Student: The target is a DNA-binding protein from Haloarculaceae.

Target sequence: MSVNPSPDQFHELMVDDEPNLSDVMACVFGVQEHEVRTYQTLLETPASTVEELADELGRDRSNVNRSLSTLREKGLATRKRRLLDGGGHVYQYTATPLSEARELMHETLDEWTVAVHHRIDEFDASPGE

Starting binder: PSKLYKEAKKYLDSLIKELAKKKGDEKLKEKMLKEVDKQLAPYKDSTDLKRFEIAADEILMDLEEKFGVDFKKIEEKKKPEFYEALKRAAQ

All structures and binding effects here come from a computer model, with nothing measured.

What do the binder edits I54L and K72H do?

Tutor: They bring a large predicted loss, so the starting design remains the running best. Binder I54, in helix 3, rests against target E51 and R61, while binder K72, in helix 4, lies against target R66. The candidate has no reliable placement, and either edit could be responsible.

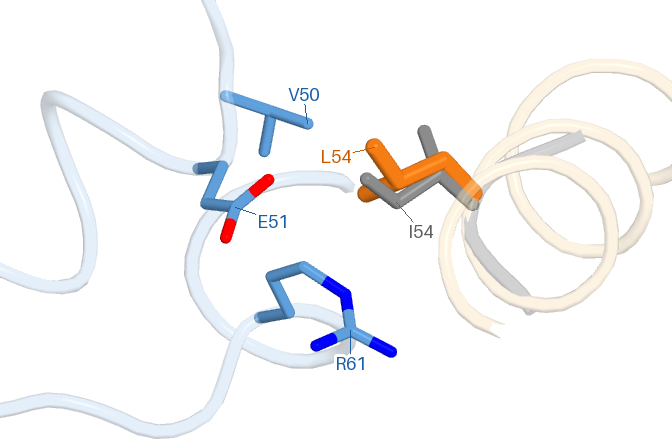
Binder edit I54L beside target V50, E51 and R61, with the old side chain gray, the new one orange and target residues blue. In every panel, a dashed line is a polar contact in that particular model; the text follows the consensus of the predictions, so the two can differ.

Student: What about P42L, F71L and K72Q?

Tutor: This candidate ranks better and becomes the running best. In helix 2, binder L42 keeps proline's backbone hydrogen bond with target G88. Binder loop residue 71 still grazes target R66, and binder Q72 lies against that arginine as lysine did. Elsewhere, binder R51 gains hydrogen bonds to the backbone of target D85 and G87. Removing a positive charge beside an arginine may help, but the edits are not separated.

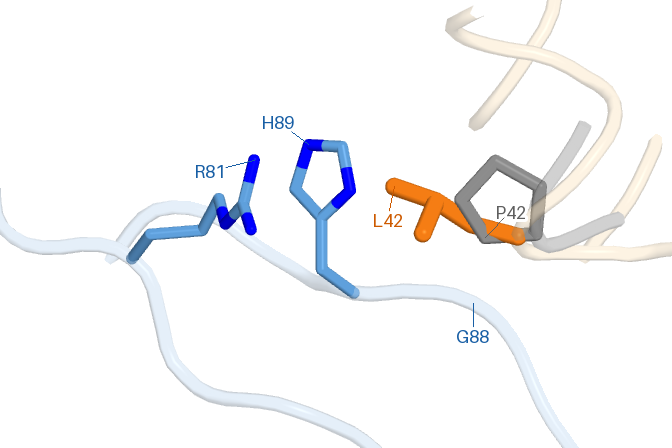
Binder edit P42L with target R81, G88 and H89.

Student: How do D62A and E75F fare?

Tutor: The candidate is far inferior by the score, with no dependable pose. In the running best, binder D62 in helix 3 pairs with target R79 and hydrogen-bonds to target Y91. Binder E75 in helix 4 does likewise with target R66 and S62. Nonpolar side chains cannot make these bonds, which probably explains the loss.

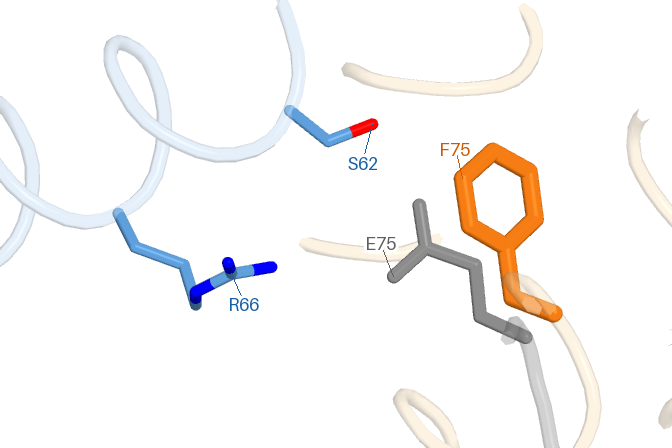
Binder edit E75F with target S62 and R66.

Student: And K50N with E65Y?

Tutor: The predicted effect is strongly negative. Helix 3 gives up the salt bridges from binder K50 to target E51 and from binder E65 to target R72. The asparagine finds no lasting partner, and the tyrosine leans on target E73, apparently a poor exchange for paired charges.

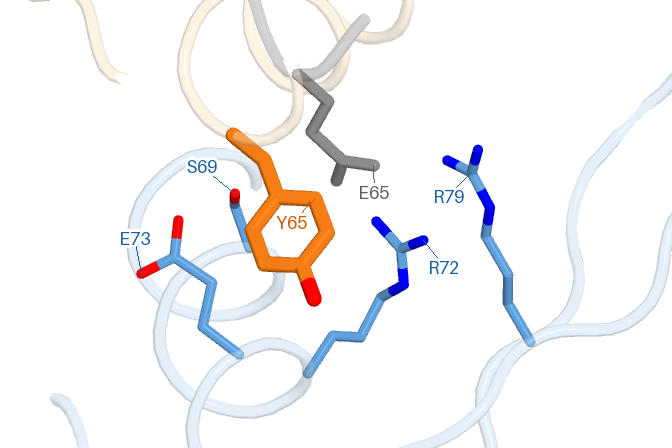
Binder edit E65Y with target S69, R72, E73 and R79.

Student: What happens with S46Q and E58S?

Tutor: They give a predicted gain, and both are carried forward. Binder S46 only skims target G86 and G87, whereas Q46 hydrogen-bonds to the backbone of both. Binder position 58, in helix 3, is marginal before and after. Glycines leave their backbone accessible, so a closer fit of the binder's loop may explain the gain, even though binder R51 loses its bonds to that stretch. Neither edit is tested alone.

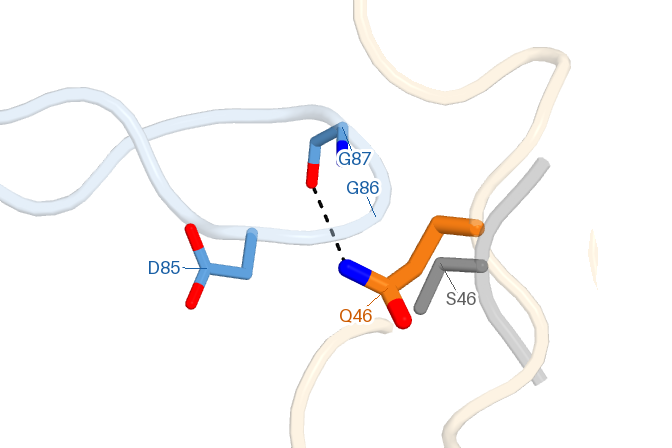
Binder edit S46Q with target D85, G86 and G87.

Student: What comes of Q46T and M61Y?

Tutor: The candidate ranks far worse. Binder T46 bonds to the backbone of target G86 but loses the link to G87. In helix 3, binder Y61 keeps methionine's packing against target N65 and R66 and adds a hydrogen bond to target S62. The altered loop or the bulky ring may cost more than that bond returns.

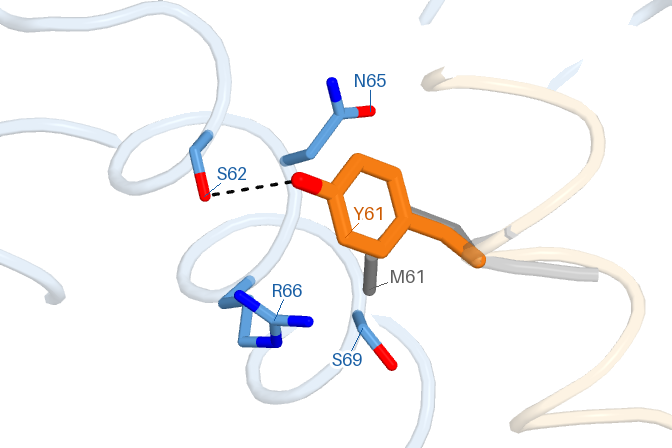
Binder edit M61Y with target S62, N65, R66 and S69.

Student: How about E64Q, D70S and K79E?

Tutor: This is expected to be a much weaker binder, and its position on the target is uncertain. The edits remove binder E64's salt bridge to target R66 and replace binder K79, which hydrogen-bonds to target S62. Binder D70, in a loop, has no regular partner, so the other edits are the likelier causes.

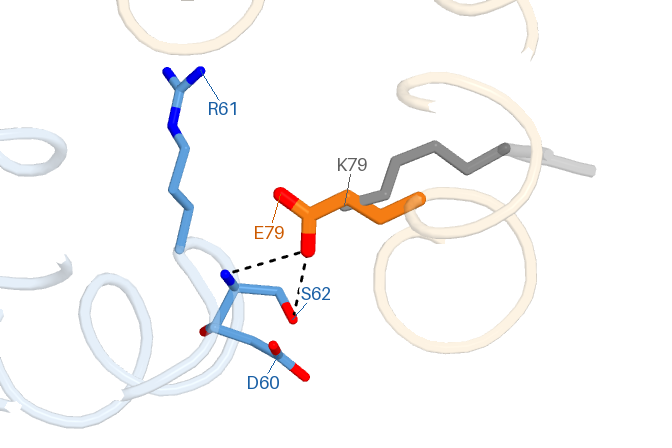
Binder edit K79E with target D60, R61 and S62.

Student: And D57V together with D62T?

Tutor: The predicted loss is large, and no convincing complex emerges. These helix 3 aspartates form salt bridges, binder D57 with target R61 and binder D62 with target R79. Valine and threonine are uncharged and branch near the backbone, so both charge pairing and helix stability could suffer.

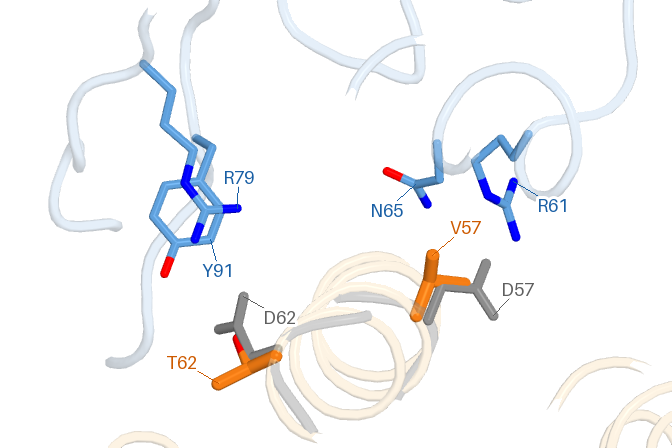
Binder edits D57V and D62T with target R61, N65, R79 and Y91.

Student: What do R51F and K79Q give?

Tutor: A candidate that is far inferior by the score. Binder R51, in helix 3, pairs with target E51 and lies against target L84, while binder K79, in helix 4, bonds to target S62. Both positive charges go, but without a trustworthy pose it is unclear which change matters.

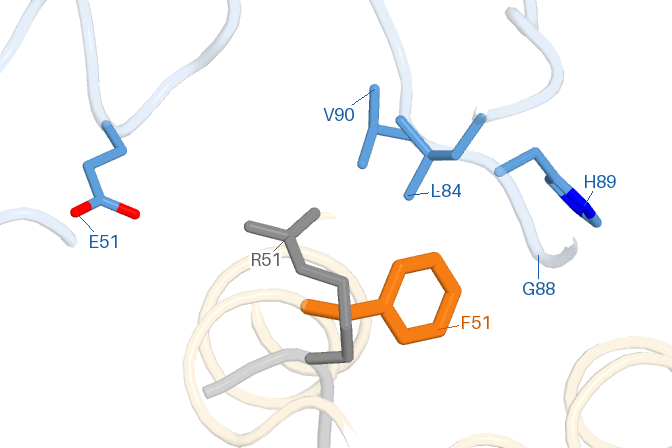
Binder edit R51F with target E51, L84 and V90.

Student: What does D45N do alone?

Tutor: The predicted effect is neutral, and the running best stays. This binder loop position only brushes target G86 with either side chain, so its charge seems to matter little.

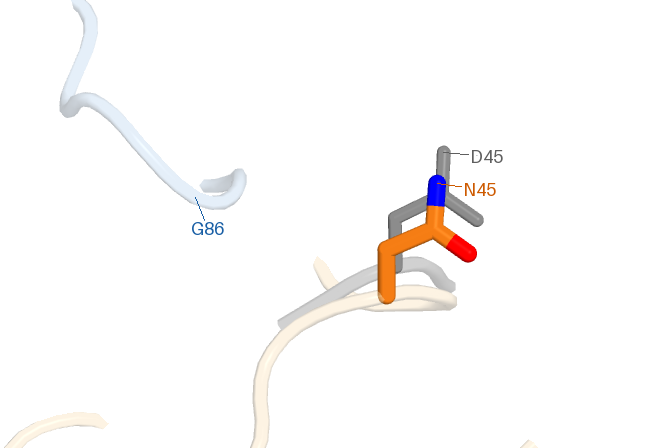
Binder edit D45N with target G86.

Student: How do Q46T, Q72Y and Y83Q turn out?

Tutor: They rank far worse, leaving the binding geometry unresolved. Each replaces a contact residue: binder Q46 bonds to target G86 and G87, binder Q72 rests on target R66, and binder Y83 in helix 4 hydrogen-bonds to target R61. The loss cannot be assigned among them.

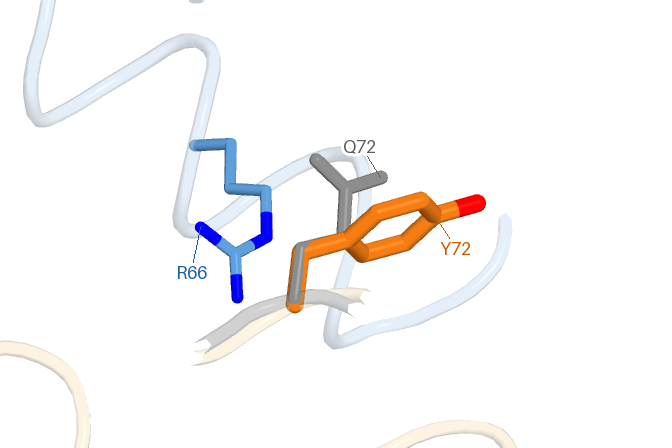
Binder edit Q72Y with target R66.

Student: And Y43F with I54Q?

Tutor: That candidate is inferior by the score. In helix 2, binder F43 still packs against target G88, and also against H89, but lacks the hydroxyl to bond with that histidine's backbone. Binder Q54 trades isoleucine's packing against target E51 and R61 for a hydrogen bond to that glutamate. Either the missing hydroxyl or the lost nonpolar contact could account for it.

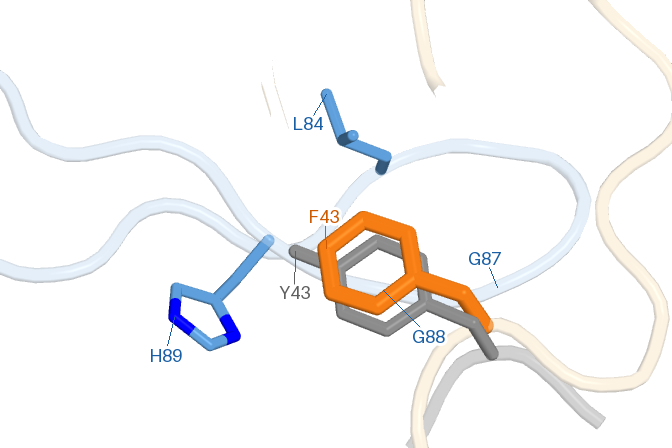
Binder edit Y43F with target L84, G87, G88 and H89.

Student: What about L42I, R51M and L60M?

Tutor: The predicted effect is strongly negative, and the binder shifts on the target. Binder I42 touches target G87 and loses the backbone bond to G88. Binder M51 holds neither target E51 nor L84, and binder position 60, already peripheral, has no consistent contact. Binder Y43 and Q46 also lose bonds to the target backbone, suggesting that this whole patch is disturbed.

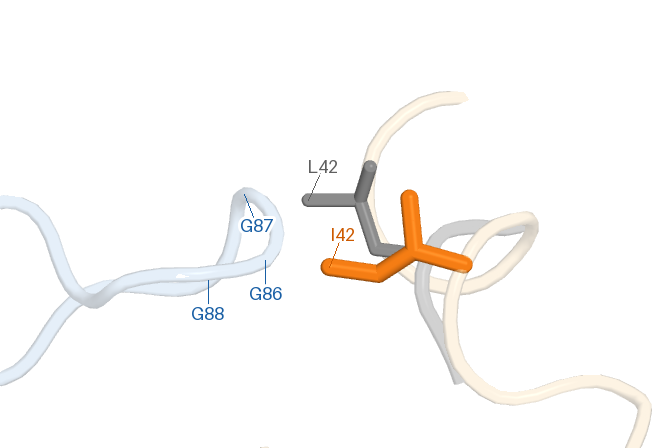
Binder edit L42I with target G86, G87 and G88.

Student: What does M61V do?

Tutor: It is superior by the score and becomes the running best. Binder V61 packs against target N65 and R66, as methionine does. Around it, binder E65 gains packing and a hydrogen bond with target S69, and binder K79 gains a salt bridge to target D60. In exchange, binder D62 loses target Y91 and binder E65 loses target R79. The compact side chain may let the helices settle more favorably.

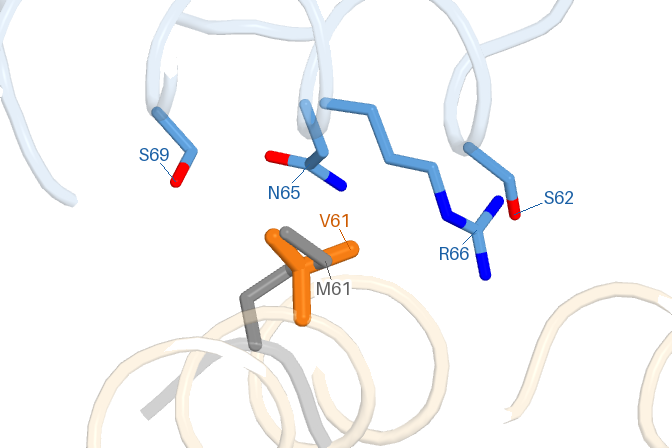
Binder edit M61V with target S62, N65, R66 and S69.

Student: How does K50E compare?

Tutor: It ranks about the same and is not kept. Binder K50 sits near the like charge of target R61. Glutamate removes that apparent repulsion but finds no stable partner, so this position seems to contribute little here.

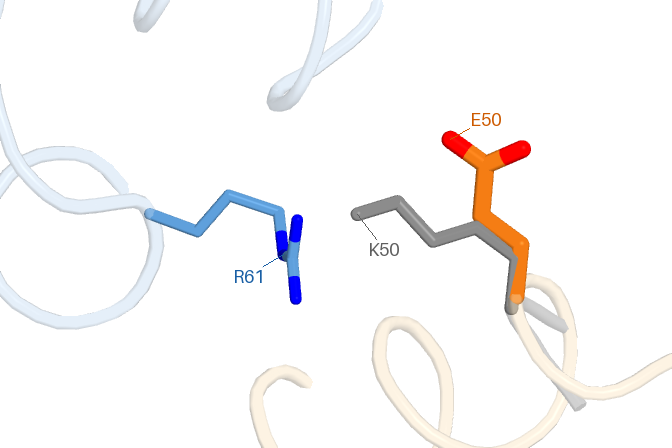
Binder edit K50E with target R61.

Student: And E65N?

Tutor: It produces a large predicted loss, with no reliable pose. Binder E65 reaches target S69 and forms a salt bridge with target R72. Asparagine is shorter and neutral, so reach, charge or both probably matter. That also fits the earlier candidate containing E65Y.

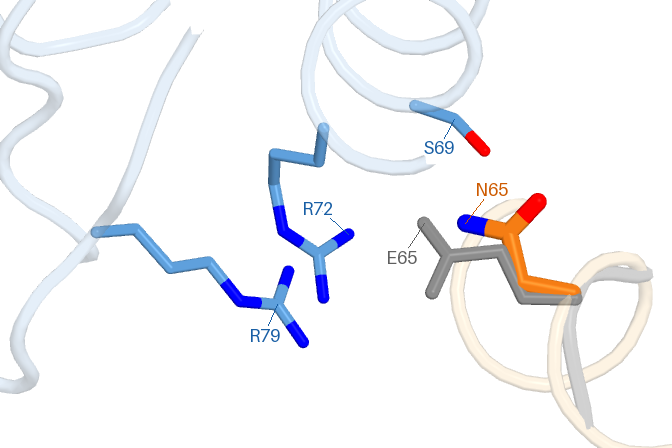
Binder edit E65N with target S69, R72 and R79.

Student: What is the effect of D45S?

Tutor: The score is essentially unchanged, and the running best stands. Serine makes only glancing contact with target G86, like aspartate and asparagine, which suggests a tolerant position at the rim.

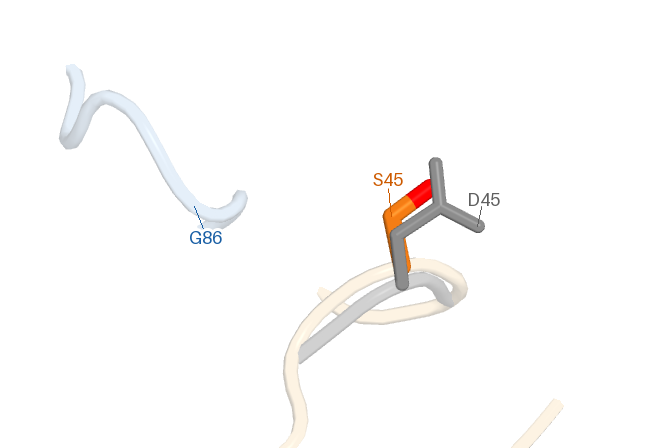
Binder edit D45S with target G86.

Student: What about R51W and Q72R?

Tutor: The candidate ranks about level, so neither edit is carried forward. Binder W51 loses the salt bridge to target E51 but covers target L84 and V90. Binder R72 still lies against target R66, now bringing like charges together. Nonpolar packing may make up for the poorer charge match, or each edit may simply matter little.

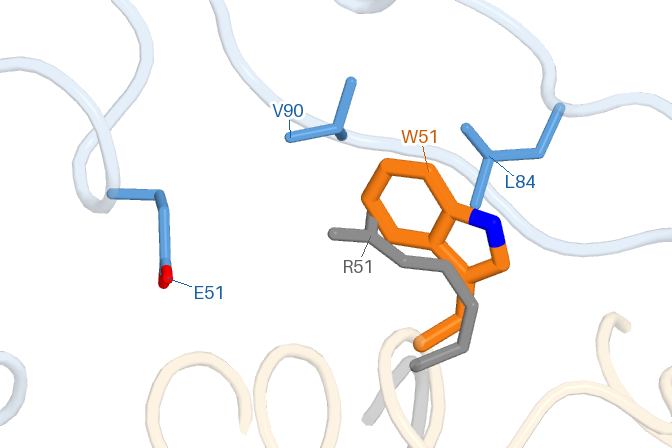
Binder edit R51W with target E51, L84 and V90.

Student: How do Q46E and Y83R fare?

Tutor: The result is expected to be a much weaker binder. Binder E46 loses the bonds to target G86 and G87 and merely skims G88. Binder R83 replaces a hydrogen bond to target R61 with a nearby positive charge. Both changes look unfavorable, and the salt bridges to target E51 and D60 also disappear.

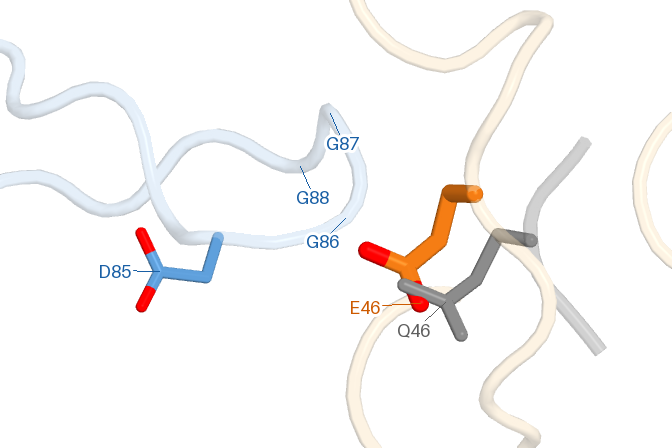
Binder edit Q46E with target D85, G86, G87 and G88.

Student: Which design is best overall?

Tutor: The one carrying P42L, S46Q, E58S, M61V, F71L and K72Q. It ranks far better than the start, and its interface is predicted with confidence.

Final binder: PSKLYKEAKKYLDSLIKELAKKKGDEKLKEKMLKEVDKQLALYKDQTDLKRFEIAADSILVDLEEKFGVDLQKIEEKKKPEFYEALKRAAQ

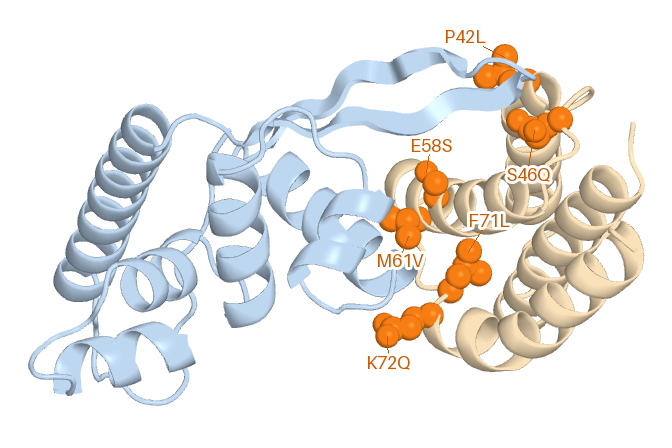
The final complex, with the target pale blue, the binder pale orange and side chains that differ from the start as orange spheres.

Student: What does this target want from a binder?

Tutor: The predictions favor acidic side chains facing its arginines: binder E53 and D57 at target R61, binder D62 at target R79, binder E64 and E75 at target R66, and binder E65 at target R72. The case is clearest for binder E65, which is edited alone. Binder E53 is never varied, and the rest change only in combination.

They also favor hydrogen bonds to the target backbone from G86 to H89, supplied by binder L42, Y43 and Q46. For packing, they prefer compact valine to methionine at binder position 61, alongside nonpolar I54 and neutral Q72. Binder K79 and Y83 add polar links to target D60, R61 and S62. Binder position 51 needs care: arginine reaches target L84, and tryptophan is tolerated together with Q72R, but candidates containing phenylalanine or methionine there rank far worse.

Binder positions 45 and 50 accept the single edits tried. The changes to avoid, on these predictions, are stripping the interface acids, disturbing the fit to the target's glycine-rich backbone, and giving up packing at binder position 54, bearing in mind that most of that evidence comes from combined edits.